Successive mutations in a nanobody against a helix-turn-helix protein

The target is a helix-turn-helix domain protein from Clostridium, a member of a family best known for binding DNA. The binder, a nanobody, covers a mostly helical surface in which greasy side chains form a central patch and basic and polar ones surround it. Structures and binding effects alike are computed here, not measured, so every outcome below is a prediction.

The target sequence is: MINILEKLHEKFLENESHERIKFLRRQNNLTIREAAEKSITTEKCWSDWEHGKVVPRDKNKKIIASVLGVDVETIFGTSQEVEEFIR

The starting nanobody sequence is: QVQLVESGGGLVQPGGSLRLSCAASGFIIANYHVSWVRQAPGEGFEWVSSIFDDGEIHDGDSAKGRFTTSRDDAKNTLYLQMSNLQPEDTGVYYCATVKIIGLRGTSISWGQGTQVTVSS

The two are predicted to dock like this:
């Protein structure tokens, strides 16, 4: 059981921020349309964030994290910063 | 309301087969990491198999070559096909989901379990 939790954390932490956005949106049972509505943006803009076509500005990073129910660092922290947090 | 209900357990002879089901409600099972875990009487929990949200399947040592995990997204249900069952496979089988809630935070939801008994 514990090893499975660590495996999920490792897989999530290995992802880039845009991959983390997609993972967390699906975990919240949100469609792209629903996520865009909650963040007051377009489906295309949200999709561009999830596919790494556009890096969100700092204001939007906070909105994305709020919509997805986590702090900003969970999505946008660097791999090094996240690894140090886990310790 | 997240709910997991396991079924399909029973009494089977050594070498036999069973198919376990885990019906999910209150969430979309395909969006989560979901695992089969078992517990023999008087023992700790043992990881059996997992399916990740991307469809990747990871088997524990006890499952390799004998057990197959699958998911039916239309029925929102996880399956465990068990074959060549042995008395050592006796135990209560649970399905569980794991959710990322922060940098160090996870949340686990469990079903109530289904009993598998392998005996002559």

Residues are numbered sequentially along each chain. The target's I4, L5, L8, F12, F23 and L24 supply the greasy patch, K7, K11 and R26 the positive charge, and Q27, N28, N29, E73 and T74 much of the polar surround. In the starting nanobody, CDR1 lies near R26 and Q27, CDR2 reaches K11 with the acids D54 and E56, and CDR3 sets I100 among the greasy residues and L103 beside E73 and T74. Each mutant below is compared with the parent, the best design so far; at first this is the starting nanobody.

The binder bearing E56G is predicted to engage the target about as tightly as the parent does. E56, in CDR2, forms a salt bridge with the target's K11, and G56 has no side chain to replace it. The loss may cost little because the binder's D54 also pairs with K11. The parent is unchanged.

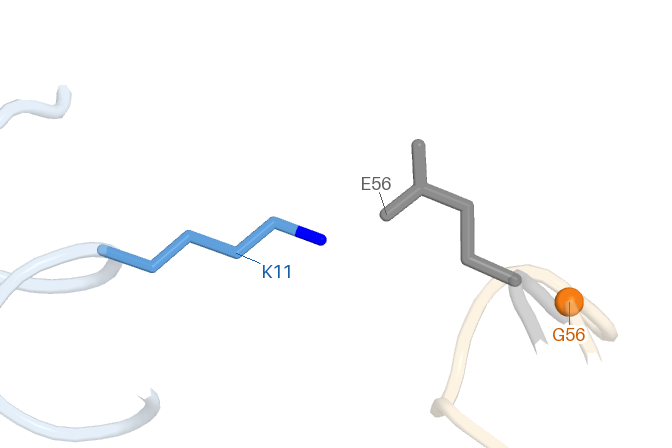
Close-up of E56G, with the old side chain in gray, the new one in orange and the target's K11 in blue. In every panel, a dashed line is a polar contact in that particular model; some don't hold up in repeat predictions, and the text doesn't count them.

Applied to the parent, Y32L is predicted to favor binding strongly. In CDR1, the Y32 side chain hydrogen-bonds to the backbone of the target's Q27 and also packs against that residue. L32 keeps the packing and gives up the hydrogen bond, while the backbone of the binder's G102 gains one to the target's H9. That new bond may help, though the contacts do not fully account for so large a gain. The Y32L mutant becomes the parent.

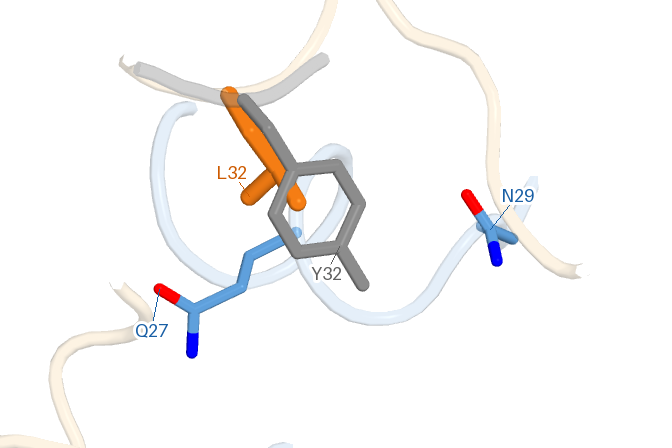
Close-up of Y32L beside the target's Q27 and N29.

Judged against this new parent, G102T is predicted to confer greatly diminished binding to the target. G102 sits in CDR3, where its backbone bonds to the target's H9. T102 loses that bond and makes only slight contact with T74. The binder's L103 gains packing on T74 and V82, but V37 leaves M1, F52 leaves L8, and E56 no longer pairs with K11. The lost H9 bond is a likely contributor. The parent stays.

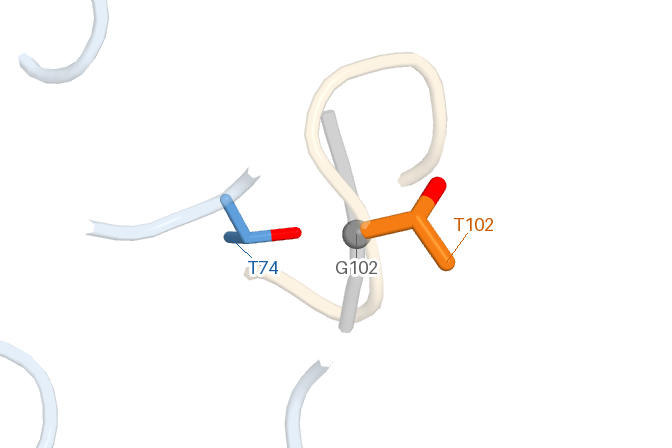
Close-up of G102T beside the target's T74.

The binder bearing H33N is predicted to engage the target less tightly than the parent does. H33, in CDR1, packs on the target's I4 and L8; N33 reaches only L8. The binder's I100 also loses packing on L8 and F23, although T106 gains some on H9. Asparagine is smaller than histidine and strongly polar, which probably suits this greasy spot poorly. The mutation is not carried forward.

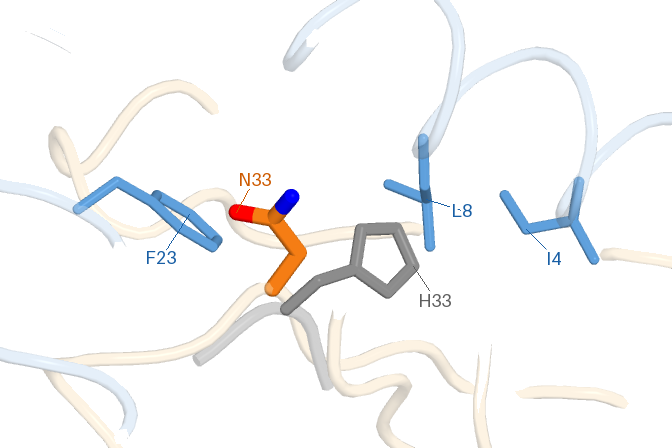
Close-up of H33N beside the target's I4, L8 and F23.

Applied to the parent, D54E/L103I is predicted to disfavor binding. E54, in CDR2, keeps the salt bridge with the target's K11. In CDR3, I103 keeps the backbone hydrogen bonds to H9 and T74 but loses L103's packing on L13 and E73. Elsewhere, F52 loses L8 and E56 loses K11. The altered side-chain shape at 103 may matter, but the pair cannot be separated here. The parent stays.

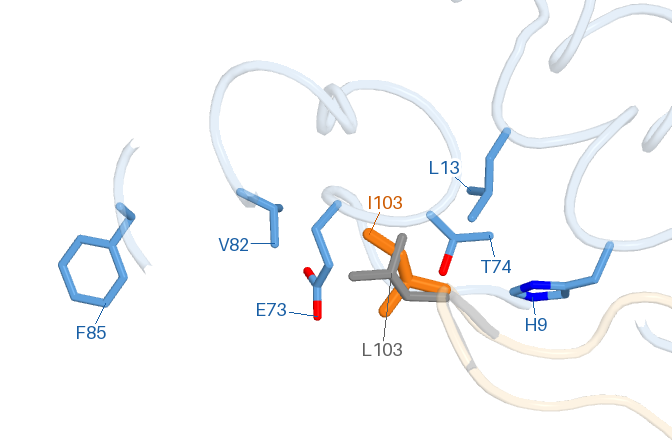
Close-up of L103I beside the target's H9, L13, E73, T74, V82 and F85.

Judged against the parent, F27W is predicted to confer improved binding to the target. F27, at the start of CDR1, only grazes the target's N29, whereas W27 packs on both N28 and N29. The binder's L103 also gains packing on T74, while L32 loses its packing on Q27. The larger aromatic surface of tryptophan plausibly explains the gain. The parent now carries Y32L and F27W.

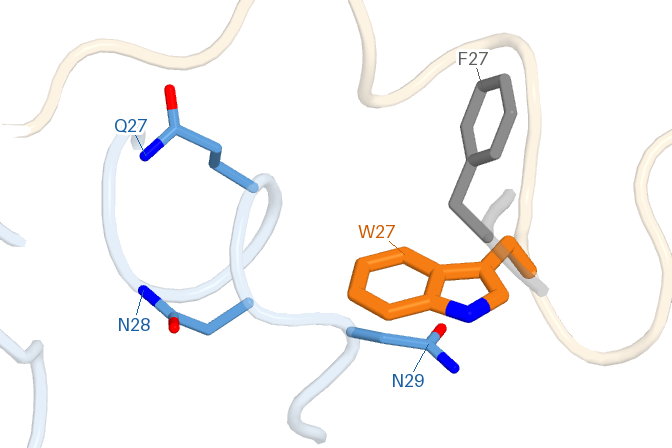
Close-up of F27W beside the target's Q27, N28 and N29.

The binder bearing D54L is predicted to engage the target far less tightly than the parent does. D54 holds the target's K11 in a salt bridge, and L54 makes no steady contact in its place. F45 gains packing on M1, while F52 loses L8. A neutral, greasy side chain cannot answer the lysine's positive charge, which probably explains much of the loss. The mutation is dropped.

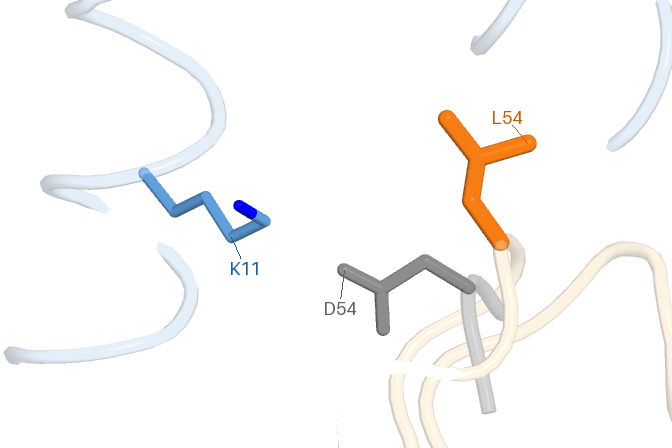
Close-up of D54L beside the target's K11.

Applied to the parent, D53H/G102S is predicted to disfavor binding strongly. In CDR2, H53 packs on the target's F23 just as D53 does. In CDR3, S102 loses the backbone hydrogen bond to H9 and touches H9 and T74 only lightly, while R104 gains packing on F85. The lost bond is the clearest change, but this mutant alone cannot assign the blame. The parent is retained.

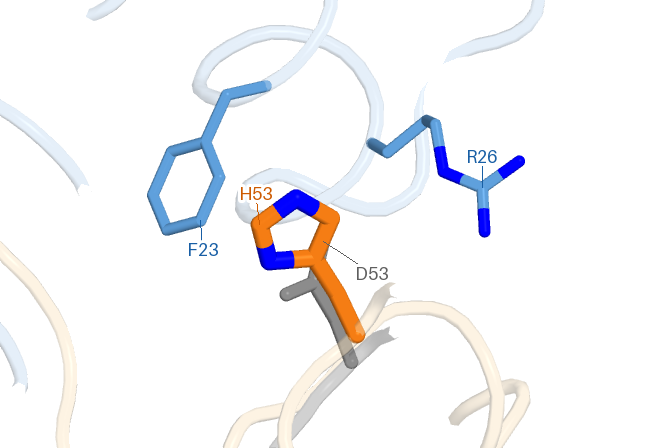
Close-up of D53H beside the target's F23 and R26.

Judged against the parent, K99R is predicted to confer diminished binding to the target. This CDR3 residue packs on the target's Q27 both before and after the mutation, and its positive charge is kept. F45 gains packing on M1 and L103 loses it on T74. These modest shifts leave the result largely unexplained. The parent stays as it is.

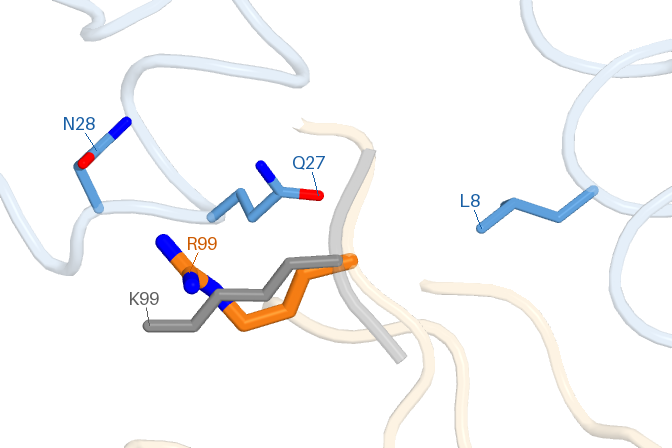
Close-up of K99R beside the target's L8, Q27 and N28.

The binder bearing I100Q is predicted to engage the target far less tightly than the parent does. I100, in CDR3, packs among the target's L8, H9, F12, F23 and L24. Q100 keeps only F12, along with the backbone hydrogen bond to Q27, and the binder's L103 loses its backbone bond to H9. Burying a polar amide among greasy side chains is likely to be costly. I100 is kept.

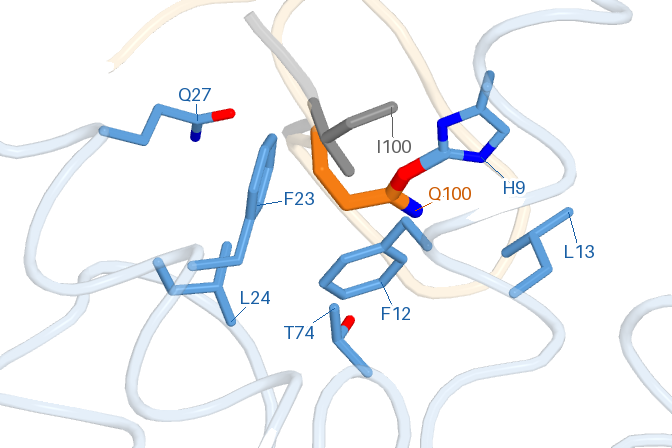
Close-up of I100Q beside the target's H9, F12, L13, F23, L24, Q27 and T74.

Applied to the parent, G102K/L103S is predicted to disfavor binding strongly. K102 trades the backbone bond to the target's H9 for a backbone-to-backbone one with G69, and packs there. S103 gives up the bonds to H9 and T74 and the packing on E73 and T74, leaving slight contact with D71. N31 gains a hydrogen bond to N29, S35 packing on I4 and W47 packing on N3; W27 loses N28, V37 loses M1 and F52 loses L8. Serine's small, polar side chain is a poor stand-in for leucine, though the two mutations cannot be told apart. Neither is carried forward.

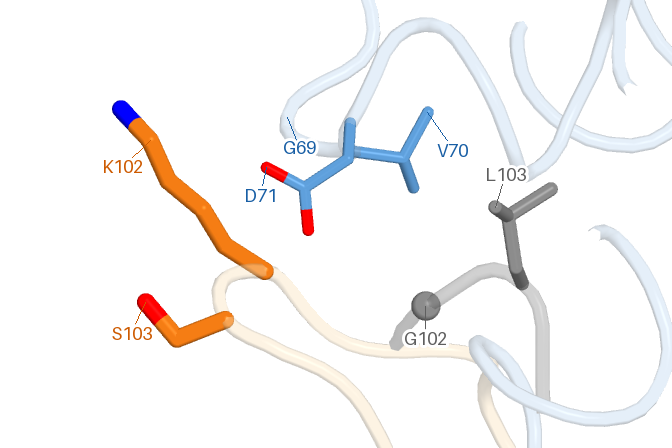
Close-up of G102K/L103S beside the target's G69, V70 and D71, with the old binder laid onto the new pose.

Judged against the parent, G102R is predicted to confer greatly diminished binding to the target. The backbone bond from position 102 to the target's H9 disappears, and the long R102 side chain makes only faint contact with H9 and T74. L103 gains packing on L13, while V37 loses M1. As with G102T, the missing H9 bond probably contributes. The parent remains in place.

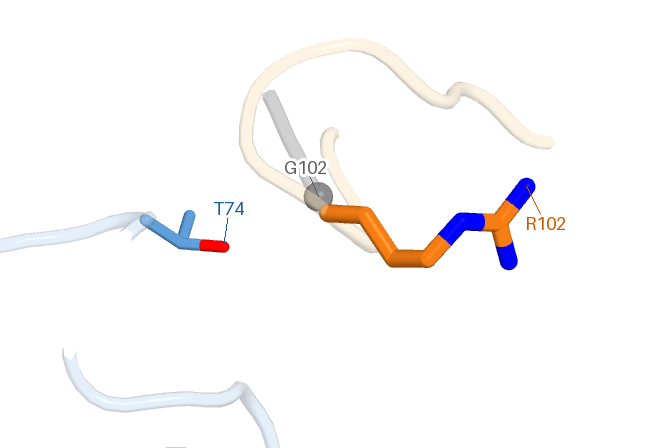
Close-up of G102R beside the target's T74.

The binder bearing L103H is predicted to engage the target far less tightly than the parent does. L103 packs on the target's E73 and T74 and forms backbone bonds to H9 and T74; H103 loses all of these and merely brushes D71. W27 gains a side-chain hydrogen bond to the backbone of Q27, L32 packs on Q27 and S35 on I4, but G26 loses its backbone bond to N29, V37 loses M1 and F52 loses L8. Histidine's more polar ring probably fits this position less well than leucine. L103 stays.

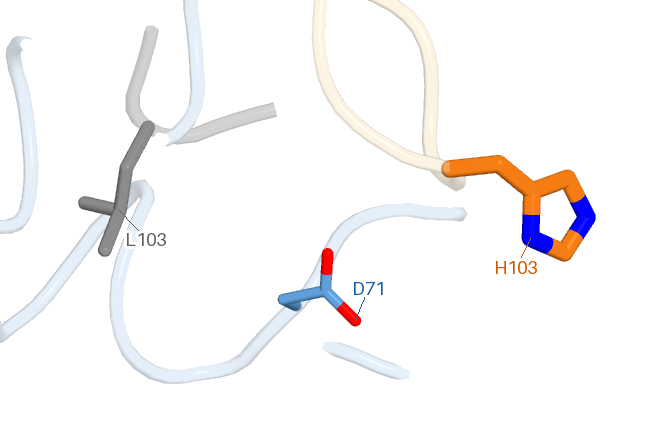
Close-up of L103H beside the target's D71, with the old binder laid onto the new pose.

Applied to the parent, F52R/L103Y is predicted to disfavor binding strongly. F52, in CDR2, packs on the target's I4, K7, L8 and K11; R52 instead places a positive charge near K11. Y103 keeps the packing on E73 and T74 and the backbone bond to T74, but loses the one to H9. The binder's D54 and E56 both lose their salt bridges with K11, and F45 gains M1. Repulsion between like charges is a probable factor, though the mutations came together. Both are discarded.

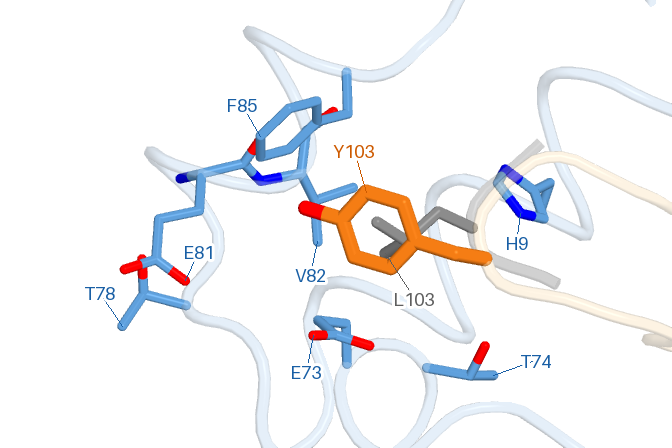
Close-up of L103Y beside the target's H9, E73, T74, T78, E81, V82 and F85.

Judged against the parent, H58V/G102S is predicted to confer improved binding to the target. H58, in CDR2, packs on the target's I4, and V58 packs on both I4 and K7. S102 keeps the backbone bond to H9. E56 gains a salt bridge with K7, while N31 loses its hydrogen bond to the backbone of R26. Valine's greasy side chain may suit I4, but the gain belongs to the pair. The parent now carries Y32L, F27W, H58V and G102S.

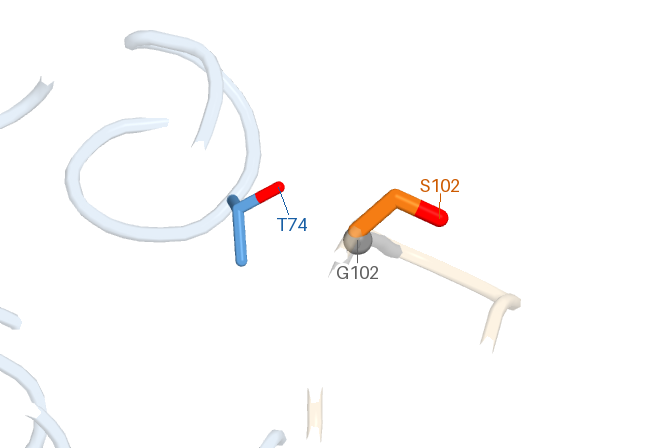
Close-up of G102S beside the target's T74.

The binder bearing N31Y/T106V is predicted to engage the target less tightly than the parent does. In CDR1, Y31 still packs on the target's R26 but loses N31's hydrogen bond to it. In CDR3, T106 lightly touches L5 and H9, and V106 touches only H9. The losses are small, and the contacts do not show which mutation matters. Neither is kept.

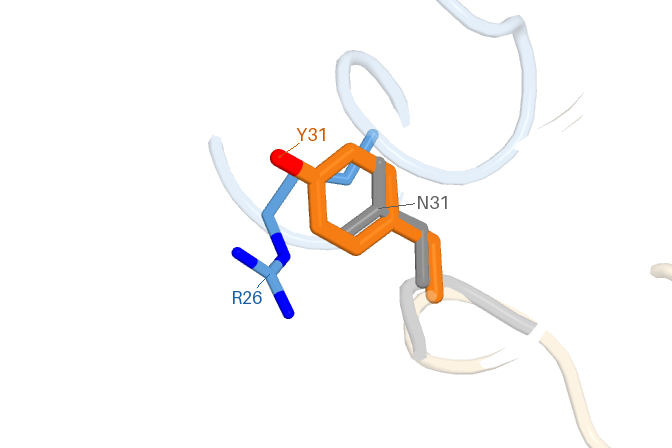
Close-up of N31Y beside the target's R26.

Applied to the parent, D53V is predicted to be nearly binding-neutral. V53 packs on the target's F23 as D53 does. The backbone bond from A30 to R26 is lost, along with V37's packing on M1 and I100's on F23. The shared contact with F23 may be what counts at position 53, since losing the acid's charge costs little. The parent is unchanged.

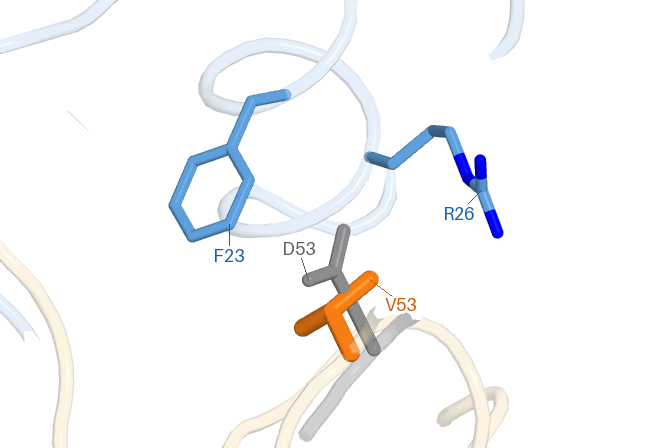
Close-up of D53V beside the target's F23 and R26.

Judged against the parent, H33L is predicted to confer essentially no change in binding to the target. H33 packs on the target's L8, and L33 packs on both I4 and L8. N31 regains a hydrogen bond to the backbone of R26, and L103 gains packing on V82. Leucine's greasy character fits this spot, yet the added contacts bring no clear benefit. The parent stays.

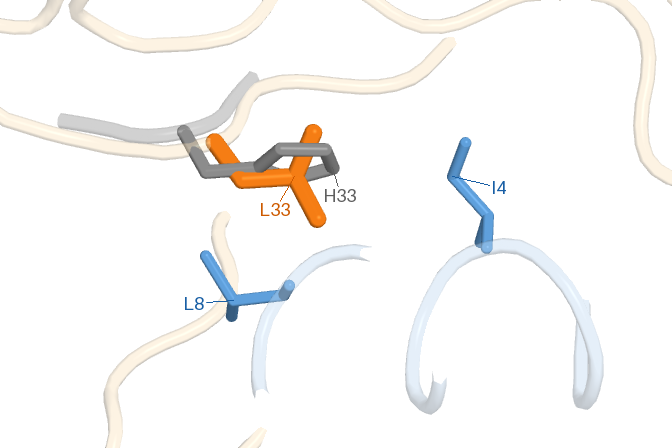
Close-up of H33L beside the target's I4 and L8.

The binder bearing N31Y/H33L is predicted to engage the target about as tightly as the parent does. Y31 packs on the target's R26 without N31's hydrogen bond, and L33 again reaches I4 and L8. A30 loses its backbone bond to R26. The extra greasy contact may offset the lost polar ones, but the pair does not reveal each share. The parent is retained.

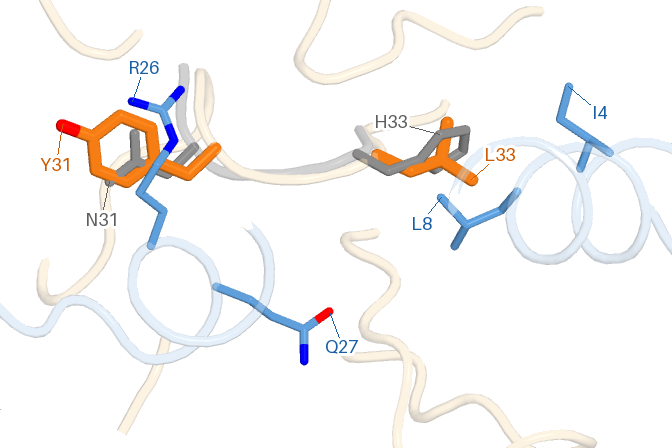
Close-up of N31Y/H33L beside the target's I4, L8, R26 and Q27.

The best design overall is therefore the nanobody carrying F27W, Y32L, H58V and G102S, which is predicted to bind far more tightly than the starting one, through a confidently modelled interface.

The final sequence is: QVQLVESGGGLVQPGGSLRLSCAASGWIIANLHVSWVRQAPGEGFEWVSSIFDDGEIVDGDSAKGRFTTSRDDAKNTLYLQMSNLQPEDTGVYYCATVKIISLRGTSISWGQGTQVTVSS

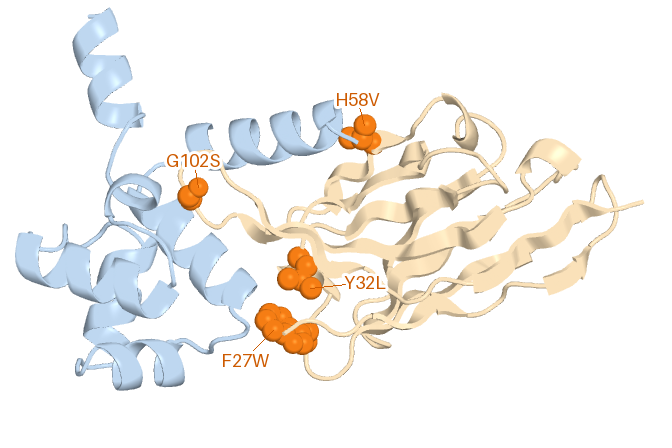
The whole final complex, with the target in pale blue, the binder in pale orange and the side chains that differ from the start as orange spheres.

Taken together, the predictions favor a binder that fills the target's greasy patch and answers its lysines with acid. At position 100, isoleucine suits the pocket around L8, F12 and F23, and a polar glutamine is to be avoided. At 103, leucine is preferred: histidine alone is strongly disfavored, and isoleucine, serine and tyrosine appear only in losing pairs. Position 102 needs to keep its backbone bond to H9. Glycine does so, as does serine in the final design, whereas threonine, lysine and arginine lose it, and so does serine when paired with D53H.

In CDR2, an acid at 54 should face K11; aspartate is the safe choice, and leucine is strongly disfavored. E56 can also pair with lysine, but glycine in its place cost little in the starting design. Position 52 appears to want an aromatic side chain and no positive charge, though arginine was tried only alongside L103Y. Valine at 58 is promising but was not tested apart from G102S.

In CDR1, a broad aromatic at 27 suits N28 and N29, and leucine at 32 is strongly favored over tyrosine. Position 33 accepts histidine or leucine but not asparagine. Positions 31 and 53 look more forgiving, for tyrosine and valine respectively, while lysine at 99 is better left alone.